User: The target is a DUF3060 domain-containing protein from Streptomyces tanashiensis, and the binder is an antibody Fv.

Target sequence: MAVDASRLTHTCAAADSVKVTAESAKVTLLGACASVVVEGLNNRLWVTATKVLEFTLFSEDNVAFCRSFPDDVTVMGLRNLPIACRER

Starting design: VH: QVQLVQSGAEVKKPGSSVKVSCKASGGTFTYYIISWVRQAPGQGLEYLGWIYMSSGEIKYNEKFKGRVTITADKSTSTAYMELSSLRSEDTAVYYCARTDLLVPDNGGSFAYWGQGTMVTVSS VL: DVVMTQSPLSLPVTLGQPASISCRSSQSLLLSNGDNELYWFQQRPGQSPRRLIYKGSNLSSGVPDRFSGSGSGTDFTLKISRVEAEDVGVYYCMQMYQAPLTFGQGTKLEIK

Computed backbone of the complex, before any changes:
């Protein structure tokens, strides 16, 4: 899905691939997604579960909070912050 | 309908600076990126950097960092690219291109191009 | 930097015949959702570049359907099913997977 502004809640089905393409959006993802791709500026995401979390080249100043760890996290772009998205 | 109109051709001496403008008109989106690309005579395309027009955030090609300054005036929907310490190798056509965000399937990426601005650097 | 390599660099084609242009990247351009960050542009003589294909295979609005893009990961192809006179120009691939954005060297298409 693409998000252009404001606030959204979406419940993933297991095969869902979600793409957030917005500026300053607040997105809550419930359920377990197959992938979450972030592209845009200054977005805030609350992600319950996803296999893959990826920030694209056009992703800047985004923050994603993970409730459970993705299998893979890829961070491109600038100043994108995956919080509690990796074991450490 | 989106149009990108660039400033006119310039002839510059080595060591000076040039500032090229790119004015966006039309369209309804406020979330877009203006990218700068150049093409030396008979050569391919080379990326210089880009700017988010809404936030003013900038990303430069590291090759040109320190010589390229990208700015914008949001009130006039105009982006600027300034190249300093000009050399003869900087002789090129300078293009702006626009990426609209929030378009399905990323259909807005580099969808619109300006007409180009010829910059000639000669002594 | 991601290196984009096009072949051939010069492509003389008989009018009405097919043409095929290859673009290879030094690393995968595939996003986790299955999208490829690979774009094709046409530059006619004396004109600005024009986007033909976005995300590897999607045809831009206003581009004739004789143009198509295919491939994934590191290997991509632009095809013209029947070359017309207005197709003369230089074709570029470009990656948007990571900075800096990089273009292939260009393929000059000419009618022989």

How does this design sit on the target?

Model: It has no reliably predicted placement, so its contacts are unknown. Every structure and outcome here is computed, with nothing measured in a lab. HC and LC mark the binder's heavy and light chains, each numbered sequentially, and each step is compared with the running best, initially the starting design.

User: What does LC Leu31Phe do?

Model: It gives a predicted loss, so leucine stays. The edit puts a larger, aromatic side chain into CDR-L1, the first light-chain binding loop. Neither version settles into a trustworthy pose, so contacts cannot explain the result.

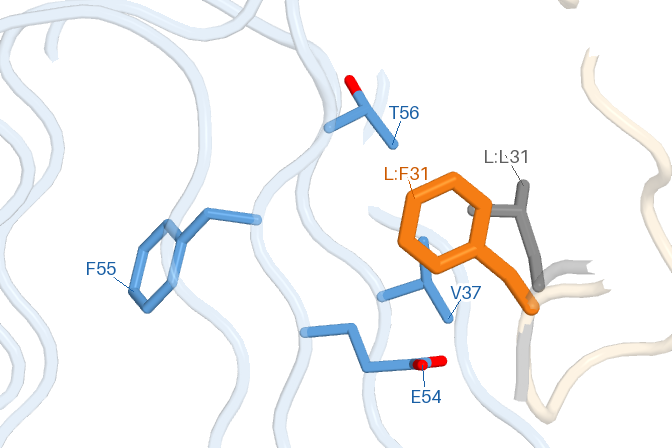
LC Leu31Phe is shown with target Val37, Glu54, Phe55 and Thr56, with the old side chain gray, the new one orange and target residues blue. Here and below, any dashes link polar atoms that lie close in one sampled model; the text counts only contacts that most of the models share.

User: And LC Asn33Asp, in the same loop?

Model: This underperforms in silico and is dropped. Aspartate keeps roughly the shape of asparagine while adding a negative charge. With the placement still uncertain, there is no telling what that charge meets.

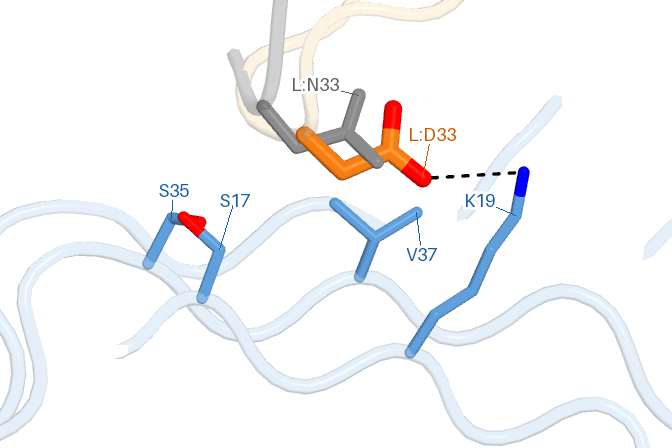
LC Asn33Asp is shown with target Ser17, Lys19, Ser35 and Val37.

User: What about HC Ser109Lys, in CDR-H3?

Model: That is a predicted gain, and it becomes the running best. The Fv now has a well-defined pose, in which HC Lys109 forms a salt bridge with target Glu39 and rests against target Phe58. Lysine plausibly suits this spot because it offers both a charged tip for the acid and a long hydrocarbon stem for the ring. It also comes near the positive target Lys19, an apparently tolerable drawback.

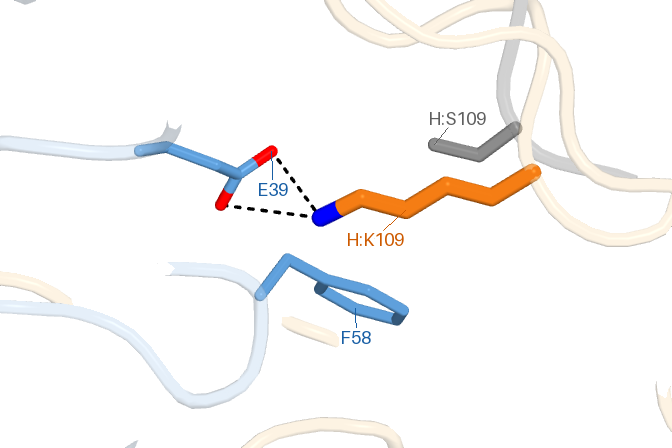
HC Ser109Lys is shown with target Glu39 and Phe58.

User: With that lysine carried forward, how does LC Asp35Asn fare?

Model: It brings a large predicted loss. In the running best, this CDR-L1 aspartate makes a salt bridge with target Lys19, and with asparagine the Fv can no longer be placed reliably. Since the two side chains are close in size, the missing charge is the likely cause.

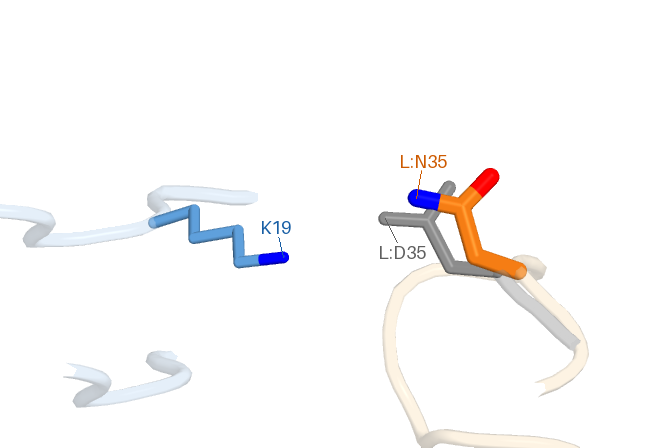
LC Asp35Asn is overlaid on the earlier pose, with target Lys19.

User: What happens with LC Leu31Ala?

Model: The variant underperforms heavily in silico. LC Leu31 lies against target Glu54 and Thr56, whereas the alanine version has no dependable pose. Even polar residues have carbon atoms to pack against, and a lone methyl group probably cannot reach them.

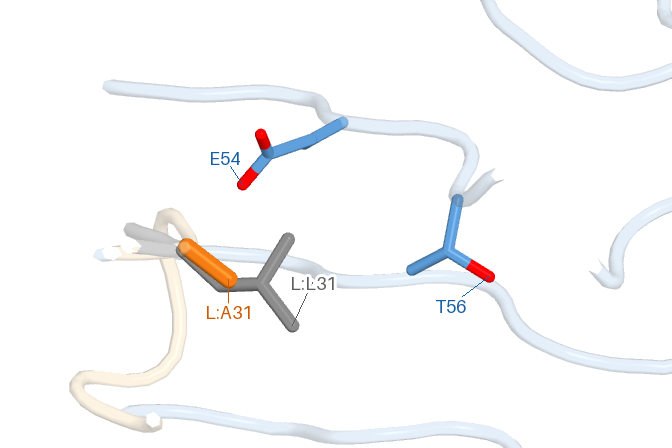
LC Leu31Ala is overlaid on the earlier pose, with target Glu54 and Thr56.

User: How about HC Tyr52Asn, in CDR-H2?

Model: A large predicted loss follows, and tyrosine is retained. HC Tyr52 leans on target Glu60, and shrinking it to asparagine leaves the complex unresolved. The position may need a side chain long enough to reach that target loop.

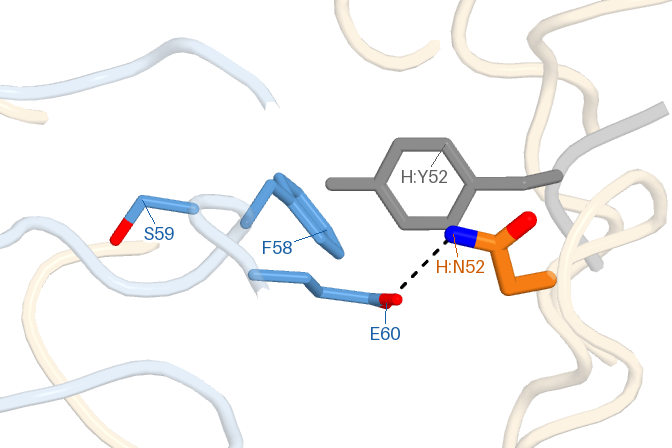
HC Tyr52Asn is shown with target Phe58, Ser59 and Glu60.

User: What does LC Asp35Tyr give?

Model: It underperforms the running best in silico by a wide margin. A bulky, neutral ring replaces the acid that pairs with target Lys19, and no clear pose emerges. Tyrosine and asparagine can both form hydrogen bonds, which suggests that this ability alone cannot replace the salt bridge.

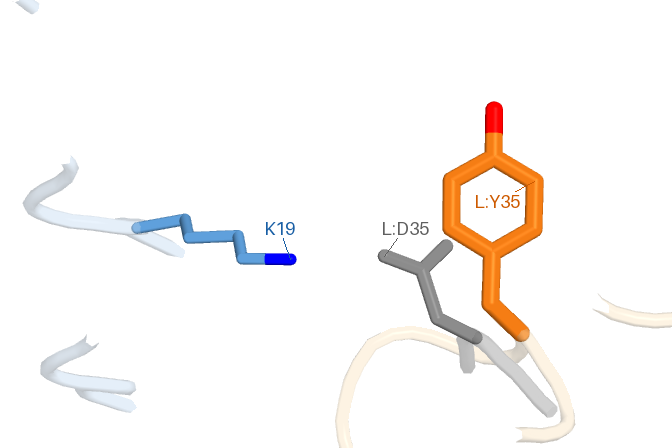
LC Asp35Tyr is overlaid on the earlier pose, with target Lys19.

User: And LC Leu31Lys?

Model: Here too the predicted loss is large. One might expect lysine to pair with target Glu54, but leucine's packing against that residue and target Thr56 gives way to an uncertain placement. Taken with the alanine and phenylalanine results, this points to a preference for a medium-sized aliphatic side chain.

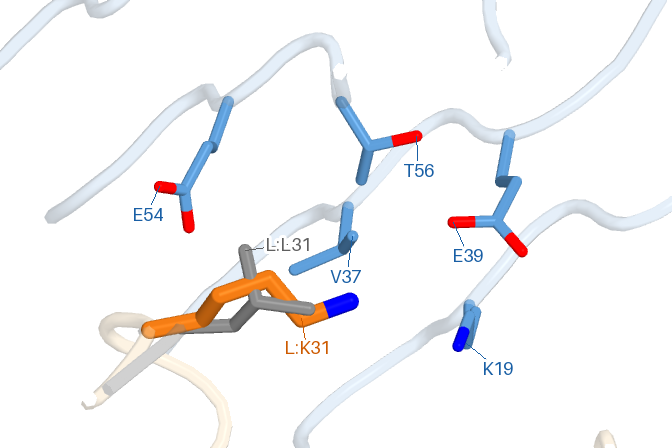
LC Leu31Lys is overlaid on the earlier pose, with target Lys19, Val37, Glu39, Glu54 and Thr56.

User: What about its neighbour, with LC Ser32Trp?

Model: That step produces a steep predicted loss. LC Ser32 touches target Val52 and makes hydrogen bonds to target Glu54, including through backbone. The tryptophan variant lacks a credible pose. Backbone hydrogen bonding requires a close approach, so there is probably little room for an indole ring beside this target strand.

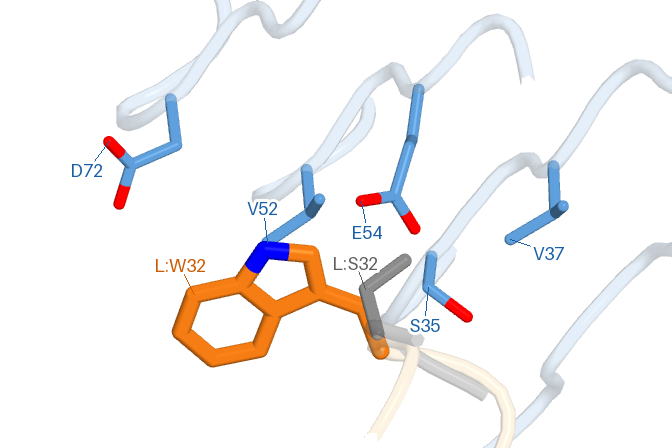
LC Ser32Trp is shown with target Ser35, Val37, Val52, Glu54 and Asp72.

User: How does HC Leu102Ile do, in CDR-H3?

Model: In silico it underperforms severely. HC Leu102 sits against target Ala22, and with isoleucine the binding arrangement becomes doubtful. Branching nearer the backbone could disturb the loop, but the modest contact does not explain so large an effect.

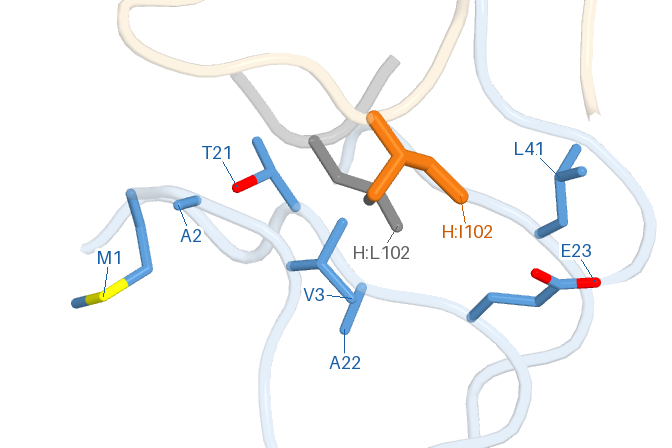
HC Leu102Ile is shown with target residues including Ala2, Thr21, Ala22, Glu23 and Leu41.

User: What comes of LC Asp35Lys?

Model: The result is a large predicted loss, again without a reliable pose. Reversing the charge removes the partner of target Lys19 and may add repulsion. Amide, aromatic and basic replacements all fall well short, supporting the inference that this position needs its negative charge. The running best still carries only HC Ser109Lys.

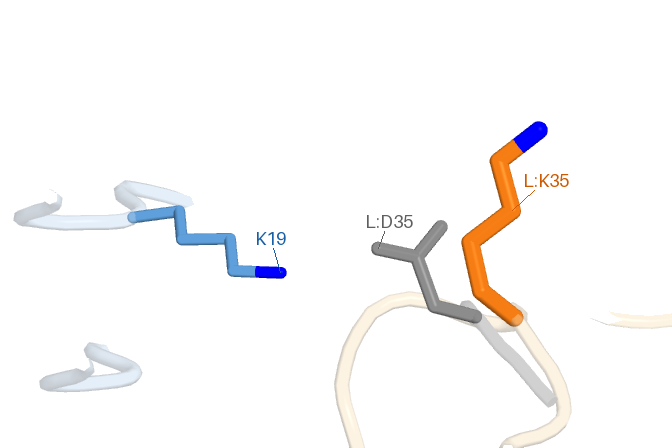
LC Asp35Lys is overlaid on the earlier pose, with target Lys19.

User: And HC Ser54His, in CDR-H2?

Model: It outperforms the running best in silico and is carried forward. The serine has no consistent contact with the target, while histidine reaches target Glu60 with a hydrogen bond. Elsewhere, HC Tyr31 gains a hydrogen bond to target Glu23. The benefit may come from both the longer reach and a small resettling of the neighbouring loop.

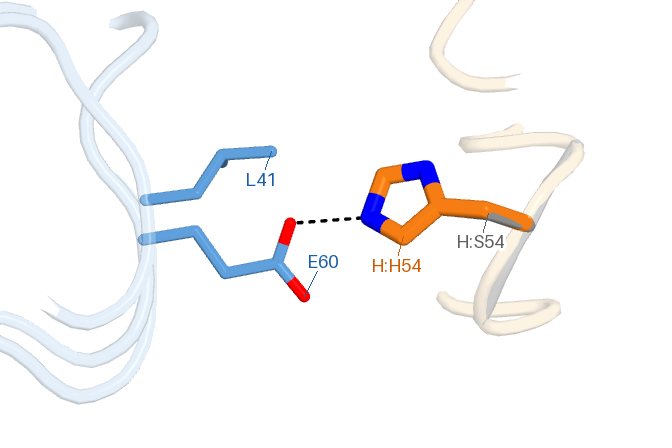
HC Ser54His is shown with target Leu41 and Glu60, with the old binder overlaid on the new pose.

User: What does HC Lys109Tyr do?

Model: It causes a large predicted loss, so lysine stays. Tyrosine still packs against target Phe58, but the salt bridge to target Glu39 is gone, and LC Tyr97 loses its contact with target Met76. Covering the phenylalanine is apparently not enough, and the positive charge looks like an important part of what lysine supplies.

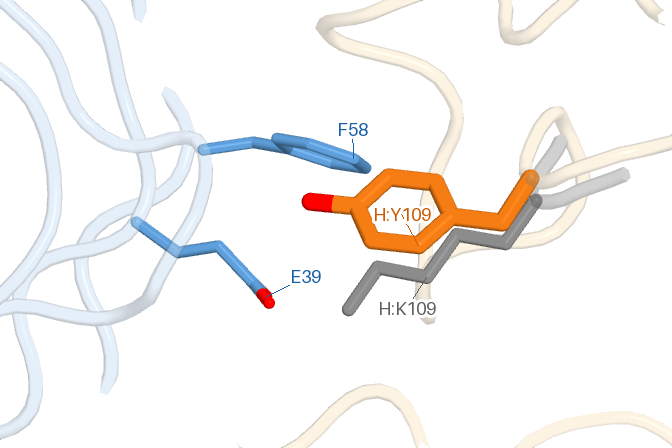
HC Lys109Tyr is shown with target Glu39 and Phe58.

User: How does HC Glu57Ser turn out?

Model: This CDR-H2 edit yields a predicted gain and joins the running best. The glutamate lies against target Leu78 and Arg79 and forms a salt bridge with that arginine. Serine instead hydrogen-bonds to target Glu60 and Arg79. Giving up a salt bridge may pay here because it also removes a negative charge near target Glu60: a charged pair has to be judged together with its surroundings.

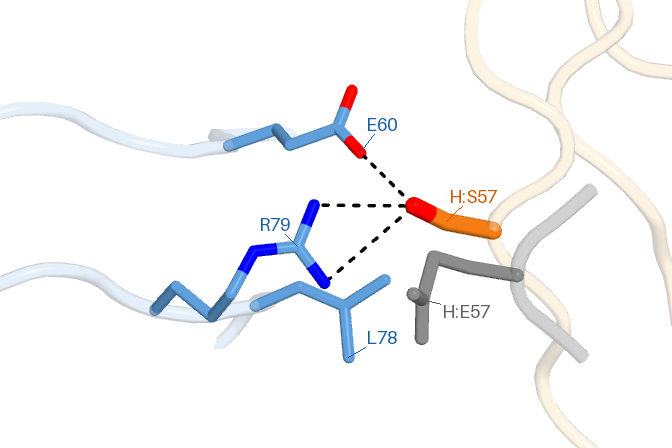
HC Glu57Ser is shown with target Glu60, Leu78 and Arg79.

User: What about HC Tyr52Arg + HC His54Ser together?

Model: The pair outperforms the running best in silico, and both edits are kept. Beforehand, HC Tyr52 hydrogen-bonds to the backbone of target Leu57 and contacts target Glu60 and Leu78. Arginine instead forms a salt bridge with target Glu60, hydrogen-bonds to the backbone of target Phe58 and rests on target Leu41. At HC position 54, histidine's contacts with target Leu41 and Glu60 give way to a serine hydrogen bond with target Glu23.

The surroundings shift too. HC Ser55 now meets target Leu41, while HC Tyr31 and HC Leu101 lose touch with it. HC Ser57 loses its hydrogen bond to target Arg79, and HC Lys109 is once more close to target Lys19. Arginine may be the better partner for target Glu60, making the histidine dispensable, but neither edit is tested alone in this background, so the credit belongs to the pair.

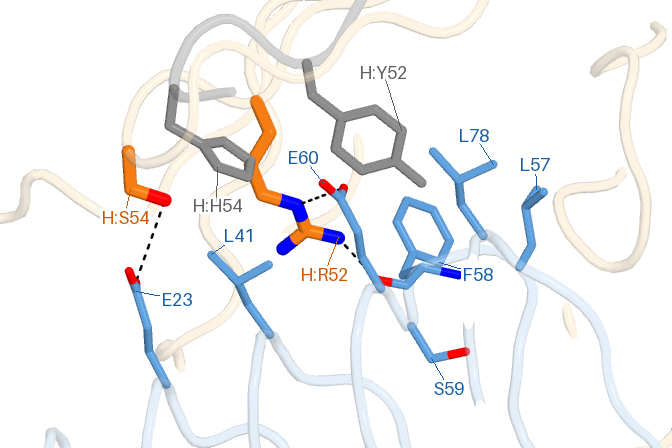
HC Tyr52Arg + HC His54Ser is shown with target Glu23, Leu41, Leu57, Phe58, Ser59, Glu60 and Leu78.

User: And HC Lys109Ser + LC Ser32Asp?

Model: Together they give a large predicted loss, and neither is kept. The variant has no convincing pose. The first edit removes the lysine that engages target Glu39 and Phe58. The second puts an acid where serine touches target Val52 and hydrogen-bonds to target Glu54, inviting repulsion from that glutamate. Earlier steps suggest both positions are sensitive, but this one cannot divide the blame.

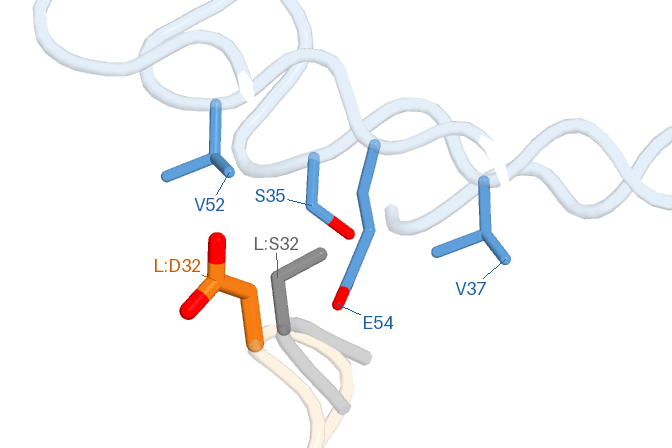
LC Ser32Asp is overlaid on the earlier pose, with target Ser35, Val37, Val52 and Glu54.

User: Which design ranks highest overall?

Model: It is the one that differs from the start by HC Tyr52Arg + HC Glu57Ser + HC Ser109Lys, with HC position 54 back at serine. It far outperforms the start in silico, and its interface is predicted with confidence, though whether it really binds is unknown.

Its sequence: VH: QVQLVQSGAEVKKPGSSVKVSCKASGGTFTYYIISWVRQAPGQGLEYLGWIRMSSGSIKYNEKFKGRVTITADKSTSTAYMELSSLRSEDTAVYYCARTDLLVPDNGGKFAYWGQGTMVTVSS VL: DVVMTQSPLSLPVTLGQPASISCRSSQSLLLSNGDNELYWFQQRPGQSPRRLIYKGSNLSSGVPDRFSGSGSGTDFTLKISRVEAEDVGVYYCMQMYQAPLTFGQGTKLEIK

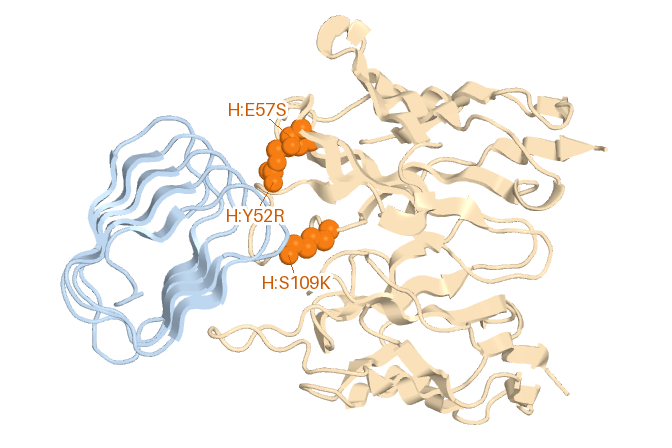
The whole final complex is shown with the target pale blue, the binder pale orange and the side chains that differ from the start as orange spheres.

User: So what does this target want from a binder?

Model: The predictions favor matched charges around a hydrophobic centre. That centre is target Phe58, surrounded by HC Ile33, HC Trp50, HC Leu101, HC Lys109 and LC Met96, although of these only the lysine is varied. Long, positive side chains suit HC positions 109 and 52, facing target Glu39 and Glu60 respectively, with the case for arginine resting on a paired edit. LC position 35 favors aspartate opposite target Lys19.

Small hydroxyl side chains complete the pattern: HC Ser57 by target Glu60, LC Ser32 by target Glu54 and, alongside the arginine, HC Ser54 by target Glu23. Leucine is preferred at LC position 31, against target Glu54 and Thr56, and at HC position 102 for less clear reasons.

The predictions argue against removing the charge at LC position 35 or HC position 109, shortening HC position 52 to asparagine, adding bulk at LC position 32 or reshaping either leucine. They also disfavor an acid at HC position 57 and, on less direct evidence, at LC positions 32 and 33.